# Substitutions in a minibinder against a pneumococcal glycosyl transferase

The target is a group 1 family glycosyl transferase from Streptococcus pneumoniae.

Target sequence: MESIIKNKKIIAINNGINVSNSDLDVVGVQDFKKEFCIPNNKKIICYIGRLDPEKRPDRFLEFAEKLFLVREDVIFIMAGNGSMWAALKEKICYLKCRDNFRLLGEIYPATIVYQISDLLYIPSDTEGIPMCVLESMSQGTPVLASNVGGLSEIIEHRVDGFLFEKEDVEGVCACANFLLNDSEYLKYIGENSKSKIRKHFSVQKMFVETMRVYDELLEKSGHG

Starting minibinder sequence: MSVEERLKAYEEFLEQLLPKYIEADEKVKNNPTRKNKARLNRVALMIVYALIIIEKLEERIAQ

The two are predicted to dock like this:
């Protein structure tokens, strides 16, 4: 394909599909935090995804326990559902960090979870299309992720997110602790990830609108 | 799978996504519910993913 996409460069009308959710406001965030008992004065690290074995939500629990050994100012949020729900809920009760955990169930759309979170951690053994990673990046919430599937092609390590060998929970903890202690660097990474996604949204919108204009012109210029 | 084979697979995936995007966009234009907007955004992000991968693979081929 060198490629219908590559050869169709047209000045686009940016119609402003904004992946940063504009329907979230201060009142909506406070209501959500009240509903799920999320304190306002804590850092927030989230997991968003299915609670199934290949996504390794159990590794998120291991991460939280290890991080809790060095800091107690973090709320750990898990948004999703899956076959491991009951087992995870029970296991959390035995963790030292149990009072800092919030198991939210399925949240759709999950936009508010990304927006209130300082970090997303995706500890998967495998990934297909990493929608949660793409959504987090689009919201400017930095991602710590297992380097599986195509994630190394989406995230440039230490530029717009962070990649780890999937077993390297210690490395993830050290990185999370460092990032939570440097709010300017954390914000910089989030802005880089947001910019990457917004750039490609603009290209996608230009391409789709160009294809529609071509289809309309070809219809009008056709003579029987 | 070679870089070229992966590139072709993602180009085909992108081609499959474009009509799905157009359909979802028309649904939002006709009925702009929160559900329809979320579905459109999801397809748009899938296209963004494919575009990023294609760009990376094309860079490898050009080397």
């Amino acid at each position: 394909m060198e490629s219908i996409i590559k050869n169709k460069k047209i000045i686009a009308i940016n119609n402003g599909i904004n992946v940063s959710n504009s329907d979230l406001d201060v009142v909506g965030v406070q209501d959500f935090k009240k509903e799920f008992c999320i304190p306002n004065n804590k850092k927030i690290i989230c997991y968003i995804g299915r609670l199934d074995p290949e996504k390794r939500p159990d590794r998120f629990l291991e991460f939280a326990e290890k991080l809790f050994l060095v800091r107690e100012d973090v709320i750990f949020i898990m948004a999703g559902n899956g076959s491991m729900w009951a087992a995870l809920k029970e296991k959390i009760c035995y963790l030292k960090c149990r009072d800092n955990f919030r198991l939210l169930g399925e949240i759709y759309p999950a936009t508010i979870v990304y927006q209130i979170s300082d970090l997303l951690y995706i500890p998967s053994d495998t990934e297909g299309i990493p929608m949660c990673v793409l959504e987090s990046m689009s919201q400017g919430t930095p991602v710590l992720a297992s380097n599986v599937g195509g994630l190394s092609e989406i995230i440039e390590h230490r530029v717009d997110g962070f990649l780890f060998e999937k077993e390297d929970v210690e490395g993830v903890c050290a990185c999370a602790n460092f990032l939570l202690n440097d709010s300017e660097y954390l914000k910089y990474i989030g802005e880089n990830s947001k910019s990457k996604i917004r750039k490609h949204f603009s290209v996608q919108k230009m391409f789709v609108e160009t294809m529609r204009v071509y289809d309309e012109l070809l219809e009008k210029s056709g003579h029987g | 799978m070679s870089v070229e084979e992966r590139l072709k697979a993602y180009e085909e995936f992108l081609e499959q996504l474009l009509p799905k995007y157009i359909e979802a966009d028309e649904k939002v234009k006709n009925n702009p519910t929160r559900k329809n907007k979320a579905r459109l955004n999801r397809v748009a992000l899938m296209i963004v993913y494919a575009l990023i991968i294609i760009e990376k693979l094309e860079e490898r081929i050009a080397q």

All structures and changes in binding described here are computer predictions rather than experimental observations.

1. The first mutant makes two substitutions in the binder's second helix, A38Y and M46L. A38 rests against the target's loop residue Y108, and M46 against the target's M131. The modelled interaction stays about the same, so the starting design is kept. Y38 reaches beyond Y108 to the target's P109 and E135, forming a hydrogen bond with the latter, while L46 touches the target's I129 as well as M131. The added contacts bring no clear benefit, and they do not reveal why.

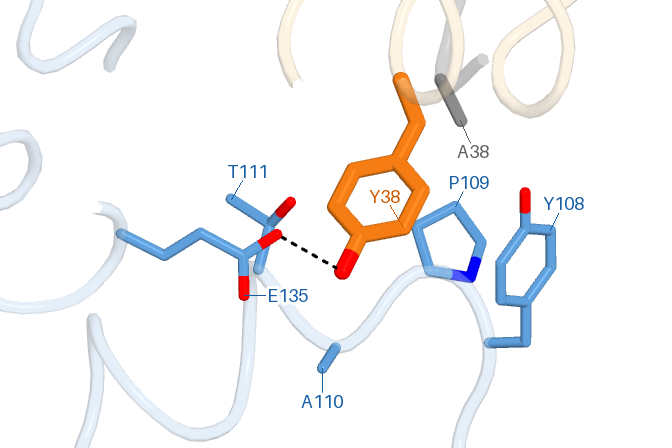
A38Y near target residues Y108, P109 and E135, with the old side chain in gray, the new one in orange and the target's residues in blue. These views use one predicted model apiece and draw its polar contacts as dashes; the discussion ignores those that don't recur across predictions.

2. Next come E15V in the first helix and R60F near the end of the second. E15 only grazes the target's M1, whereas R60 forms a salt bridge with the target's E153. There is little change in the modelled interaction, and neither substitution is adopted. V15 and F60 find no lasting partner, and the binder's A38 loses touch with Y108. The R60 salt bridge seems dispensable, perhaps because the binder's R6 also pairs with E153.

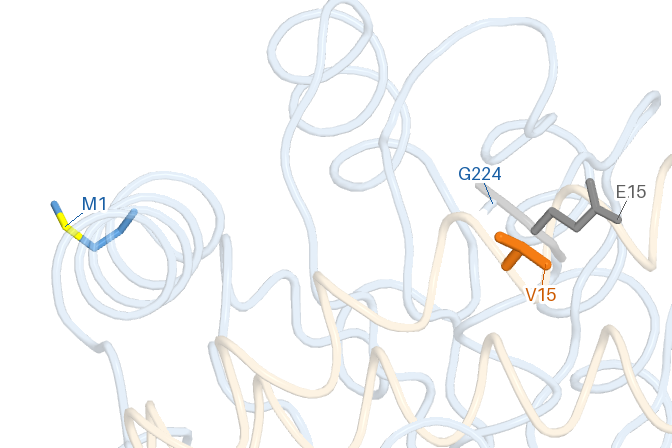
E15V, shown with target residues M1 and G224.

3. R42K and L45S alter the middle of the second helix. Both original residues touch the target's M131, and L45 also lies against its E135 and F201. The modelled interaction gets weaker than that of the starting design, which stays. K42 still meets M131, but S45 keeps only that contact. Nearby, the binder's M46 separates from M131 and its Y49 from the target's L134, although its V48 picks up the target's Q204. The serine is the likelier cause, since a small polar side chain cannot cover a largely hydrophobic patch as leucine does.

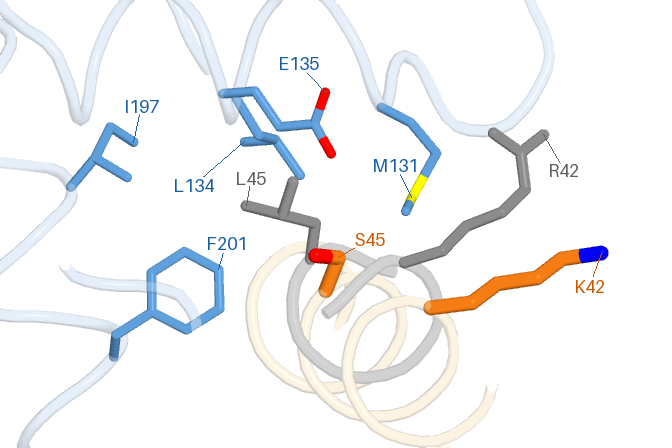
L45S and R42K beside target residues M131, L134, E135 and F201.

4. This mutant replaces two tyrosines, through Y21W and Y49L. Y21, in the first helix, touches the target's V208. Y49, in the second, sits among the target's I129, P130, L134 and I154. The result is a weaker modelled interaction, and the mutant is dropped. W21 adds contact with the target's R212, but L49 no longer reaches I129. Elsewhere, the binder's A38 and R42 lose contacts while V48 and R60 gain some. Leucine may be too short to span the hollow that the tyrosine ring fills, though the tryptophan could share the blame.

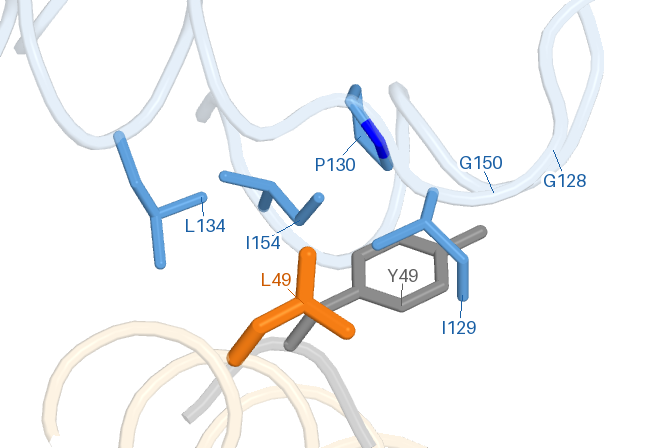
Y49L among target residues I129, P130, L134 and I154.

5. Four substitutions arrive together along the second helix: R34M, A44W, I52K and R60N. On the target, R34 brushes P109, A44 touches F201, I52 sits against I154 and H200, and R60 pairs with E153. The modelled interaction becomes far weaker, so the starting design remains. The binder cannot be placed reliably, which leaves no new contacts to inspect. Burying a charged lysine in place of isoleucine could be costly, as could fitting tryptophan into the space of an alanine, but neither is tested alone.

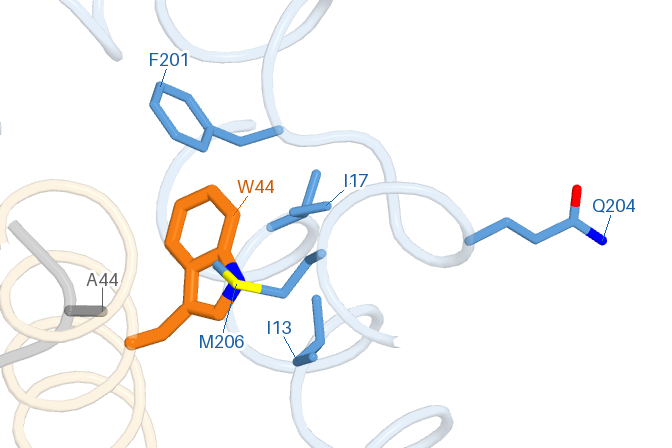
The site of A44W, with target residues I17, F201, Q204 and M206.

6. R34I and A44Q revisit two of those positions, where R34 makes only slight contact with the target's P109 and A44 lies against its F201. The modelled interaction gets stronger, and this mutant becomes the best design so far. I34 settles onto P109, while Q44 keeps F201 and extends to the target's Q204. A nonpolar side chain plausibly suits the proline ring, and glutamine offers reach and a polar tip without the bulk of tryptophan. Either substitution, or both, could account for the gain.

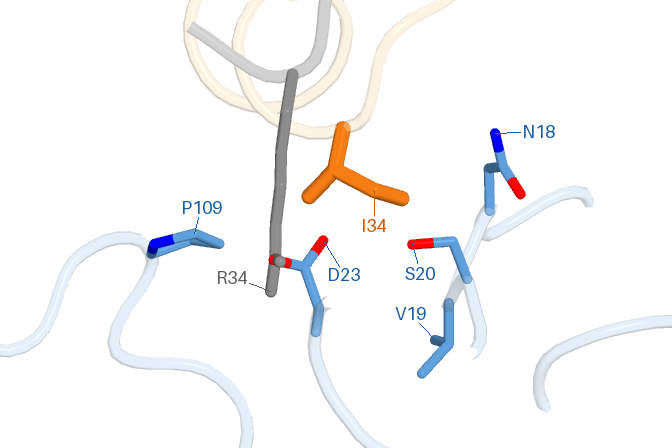
R34I near target residues P109, N18, V19 and S20.

7. The next pair is R6L and I52V. R6, early in the first helix, forms a salt bridge with the target's E153, and I52 nestles against the target's I154 and H200. Compared with the best design so far, the modelled interaction weakens, and both substitutions are discarded. L6 has no stable contact. V52 keeps the same neighbors with one carbon fewer, and the binder's E55 loses its hydrogen bond to H200. The missing charge pair and a looser fit around H200 are both reasonable explanations.

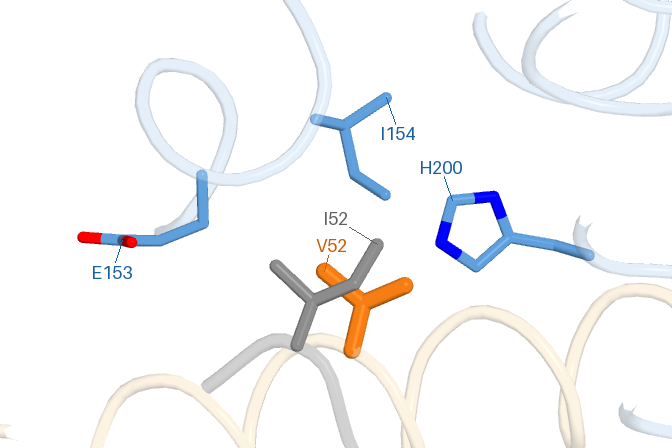
I52V beside target residues E153, I154 and H200.

8. This mutant combines L14V in the first helix with R42H, I47V and I53L in the second. On the target, L14 touches F207, I47 touches Q204 and I53 touches E153, while R42 lies against M131 and forms a salt bridge with E135. The modelled interaction comes out weaker, so nothing carries forward. V14 falls short of F207, and H42 keeps M131 but loses the salt bridge. V47 and L53 retain their partners. The binder's Y21 and Q44 gain hydrogen bonds to Q204, but its R6 parts from E153 and its L18 from the target's M211. The losses in hydrophobic contact and charge pairing probably outweigh those gains.

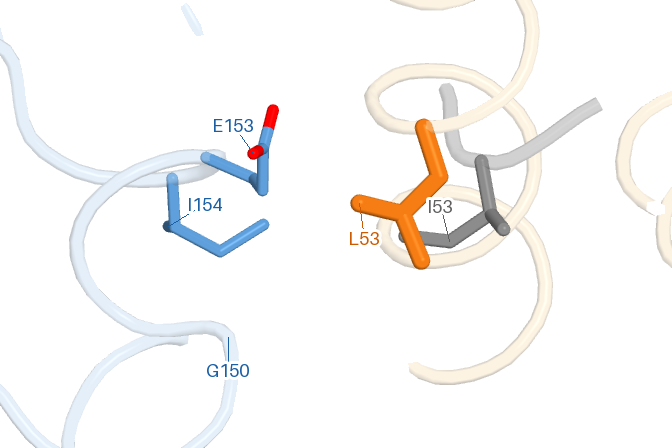
I53L next to target residues G150, E153 and I154.

9. R39K and L45R both fall in the second helix. R39 hardly reaches the target's Y108, while L45 is tucked against its M131, L134 and E135. The modelled interaction weakens sharply, and the best design so far is unchanged. No dependable arrangement of the complex emerges. Since R39K is a conservative change at the margin, suspicion falls on L45R, which would push a charge toward hydrophobic side chains. Together with the earlier serine mutant, this suggests that position 45 needs to be nonpolar, even with the acidic E135 close by.

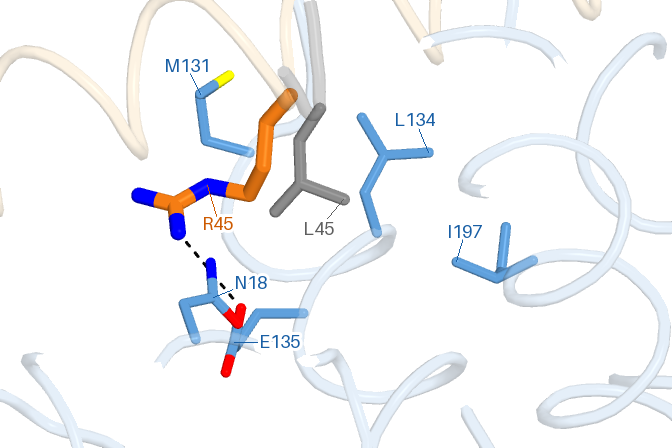
The site of L45R, with target residues M131, L134 and E135.

10. N41H and I47M follow, in the same helix. N41 just skims the target's F201, and I47 rests on its Q204. This pair strengthens the modelled interaction and joins R34I and A44Q in the best design so far. H41 lies against the target's E135 and hydrogen bonds to it, while M47 extends past Q204 to the target's F207. The binder's L18 also meets F207, its Y21 meets Q204, and its Q44 gains a hydrogen bond to Q204, although I34 and A38 slip off the target's P109. Histidine seems to supply a useful polar partner, and the long, flexible methionine may reach nonpolar surface that isoleucine cannot.

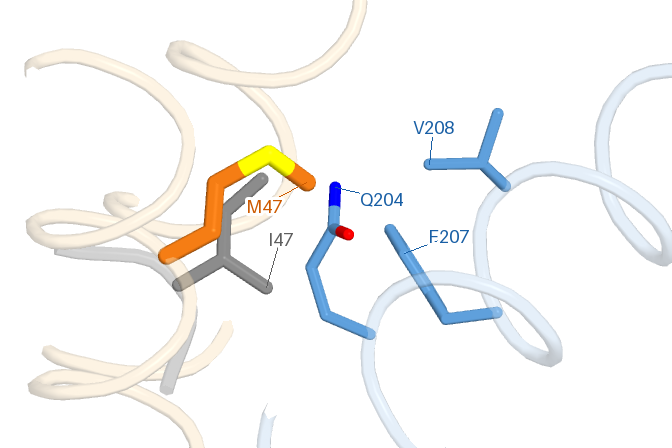
I47M alongside target residues Q204, F207 and V208.

11. Here the substitutions are D25E, A38D, H41Q and Q44E. D25, in the first helix, forms a salt bridge with the target's R212, and A38 touches its Y108. H41 hydrogen bonds to the target's E135, and Q44 to its Q204 while also touching F201. The modelled interaction is essentially unchanged, and the mutant is not kept. E25 preserves the salt bridge, D38 adds a hydrogen bond to Y108, and E44 trades Q204 for a salt bridge with the target's K205. However, Q41 makes no lasting contact, and the binder's Y21 leaves Q204. The gains and losses may simply cancel.

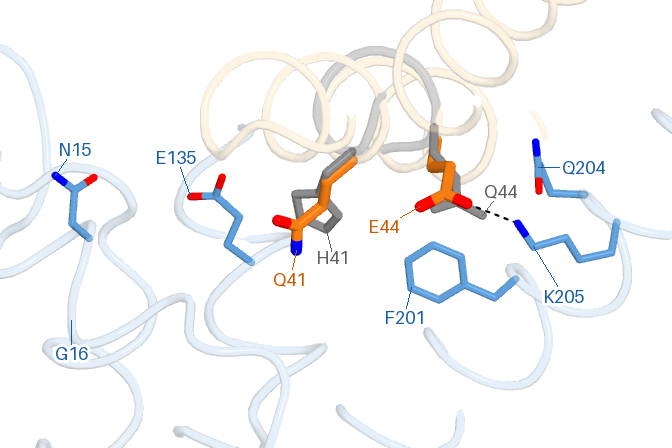
Q44E and H41Q with target residues E135, F201, Q204 and K205.

12. F13Y, D25S, I34K and E55L span both helices. F13 touches the target's I129, D25 pairs with its R212, and I34 currently has no regular partner. E55 forms a salt bridge with the target's K199 and a hydrogen bond with its H200. A much weaker modelled interaction follows, and the mutant is set aside. Its position on the target is too uncertain for contacts to be read. Removing two acidic side chains that pair with basic target residues is a plausible cause, though the other substitutions may contribute.

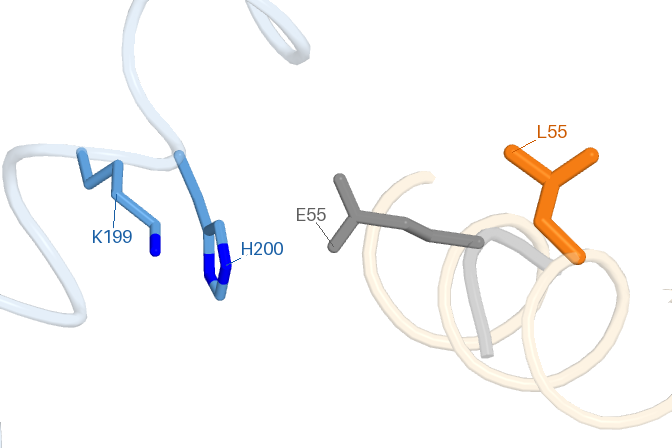
The site of E55L, with target residues K199 and H200.

13. This mutant makes E15M, Y21Q and I22F in the first helix, along with A38D in the second. Neither E15 nor I22 consistently touches the target at this stage. Y21 lies against the target's Q204 and V208, and A38 against its Y108. The modelled interaction grows stronger, and all four enter the best design so far. M15 and F22 both reach the target's M211, with F22 also lying along its R212. Q21 keeps V208 and hydrogen bonds to Q204, and D38 hydrogen bonds to Y108. The binder's L45, M47 and V48 gain contacts too, while L18 leaves the target's F207 and Q44 loses its hydrogen bond. Covering M211 with nonpolar side chains is a likely benefit. A38D also appeared in a mutant with no net effect, so its share is unclear.

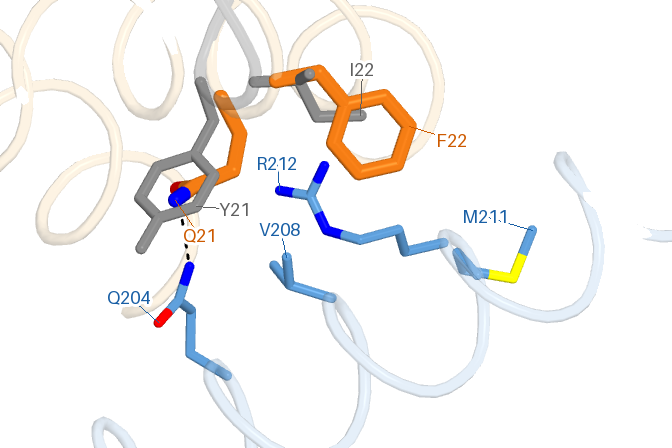
Y21Q and I22F facing target residues Q204, V208, M211 and R212.

14. H41Q is now paired with M47I, which restores the original isoleucine. H41 hydrogen bonds to the target's E135, and M47 lies across its Q204, F207 and V208. The modelled interaction gets weaker, so histidine and methionine stay. Q41 again finds no stable partner, and I47 touches only Q204. The binder's L45 loses the target's L134, and gains elsewhere, including a salt bridge from the binder's R42 to E135, apparently do not compensate. This supports the value of H41 and M47 as a pair without separating their effects.

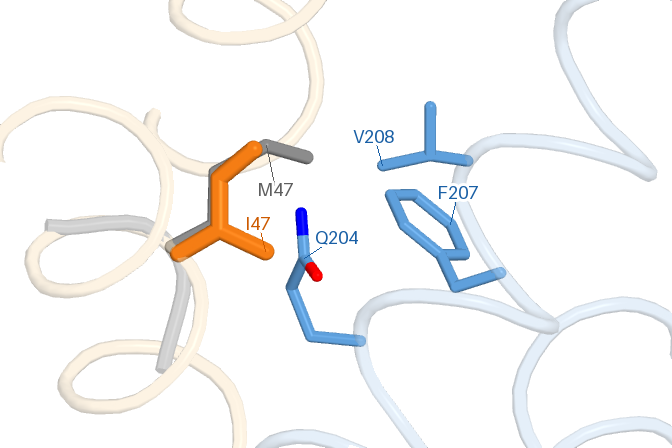
M47I alongside target residues Q204, F207 and V208.

15. F22V, D25Y, Q44R and I52V change two positions in each helix. On the target, F22 covers M211 and R212, D25 pairs with R212, Q44 touches F201 and Q204, and I52 meets I154 and H200. The modelled interaction is far weaker, and the mutant is rejected. The binder shifts, bringing V22 to the target's I13, Y25 to its G16, and R44 to its F201 and M206, while V52 keeps its neighbors. The binder's Q21 and V48 lose Q204, and M47 loses the target's V208. Giving up both the aromatic ring and the salt bridge at R212 may unseat the first helix, though no single substitution can be blamed.

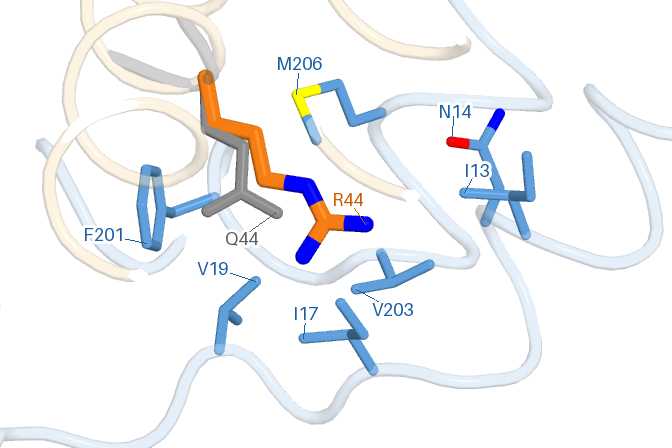
Q44R, with the old binder laid onto the new pose, near target residues I13, I17, F201 and M206.

The best design overall is mutant 13, whose modelled interaction is far stronger than that of the starting design and whose interface is predicted with confidence. It carries E15M, Y21Q, I22F, R34I, A38D, N41H, A44Q and I47M.

Final minibinder sequence: MSVEERLKAYEEFLMQLLPKQFEADEKVKNNPTIKNKDRLHRVQLMMVYALIIIEKLEERIAQ

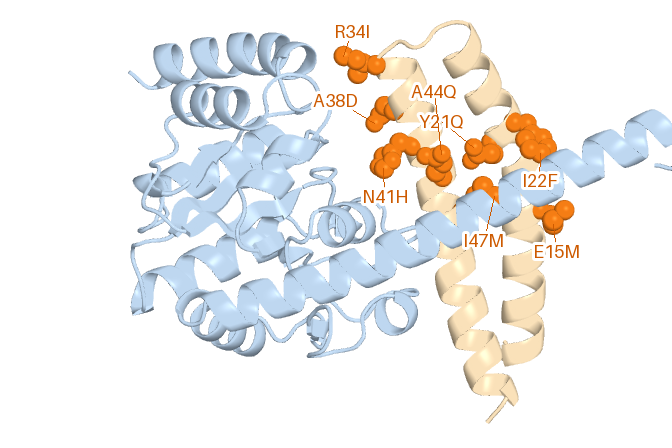
The whole final complex, with the target in pale blue, the binder in pale orange and the side chains that differ from the start as orange spheres.

Against this target, the predictions favor a hydrophobic center on the binder's second helix: leucine at 45 against the target's M131, L134 and F201, tyrosine at 49 reaching its I129 and P130 loop, and isoleucine at 52 against its I154 and H200. They also favor covering the target's F207, V208 and M211 with sizable nonpolar side chains, here the binder's L14, M15, L18, F22 and M47.

Around these patches, the favored design has complementary charges, with the binder's R6, D25 and E55 facing the target's E153, R212 and K199. Hydrogen bonding side chains at binder positions 21, 38 and 41 meet the target's Q204, Y108 and E135. The predictions disfavor polar or charged residues at 45 and 52, smaller side chains in the hydrophobic patches, and removal of those salt bridges, although the one from R60 appears optional. Because every mutant combines substitutions, each preference at a single position remains an inference.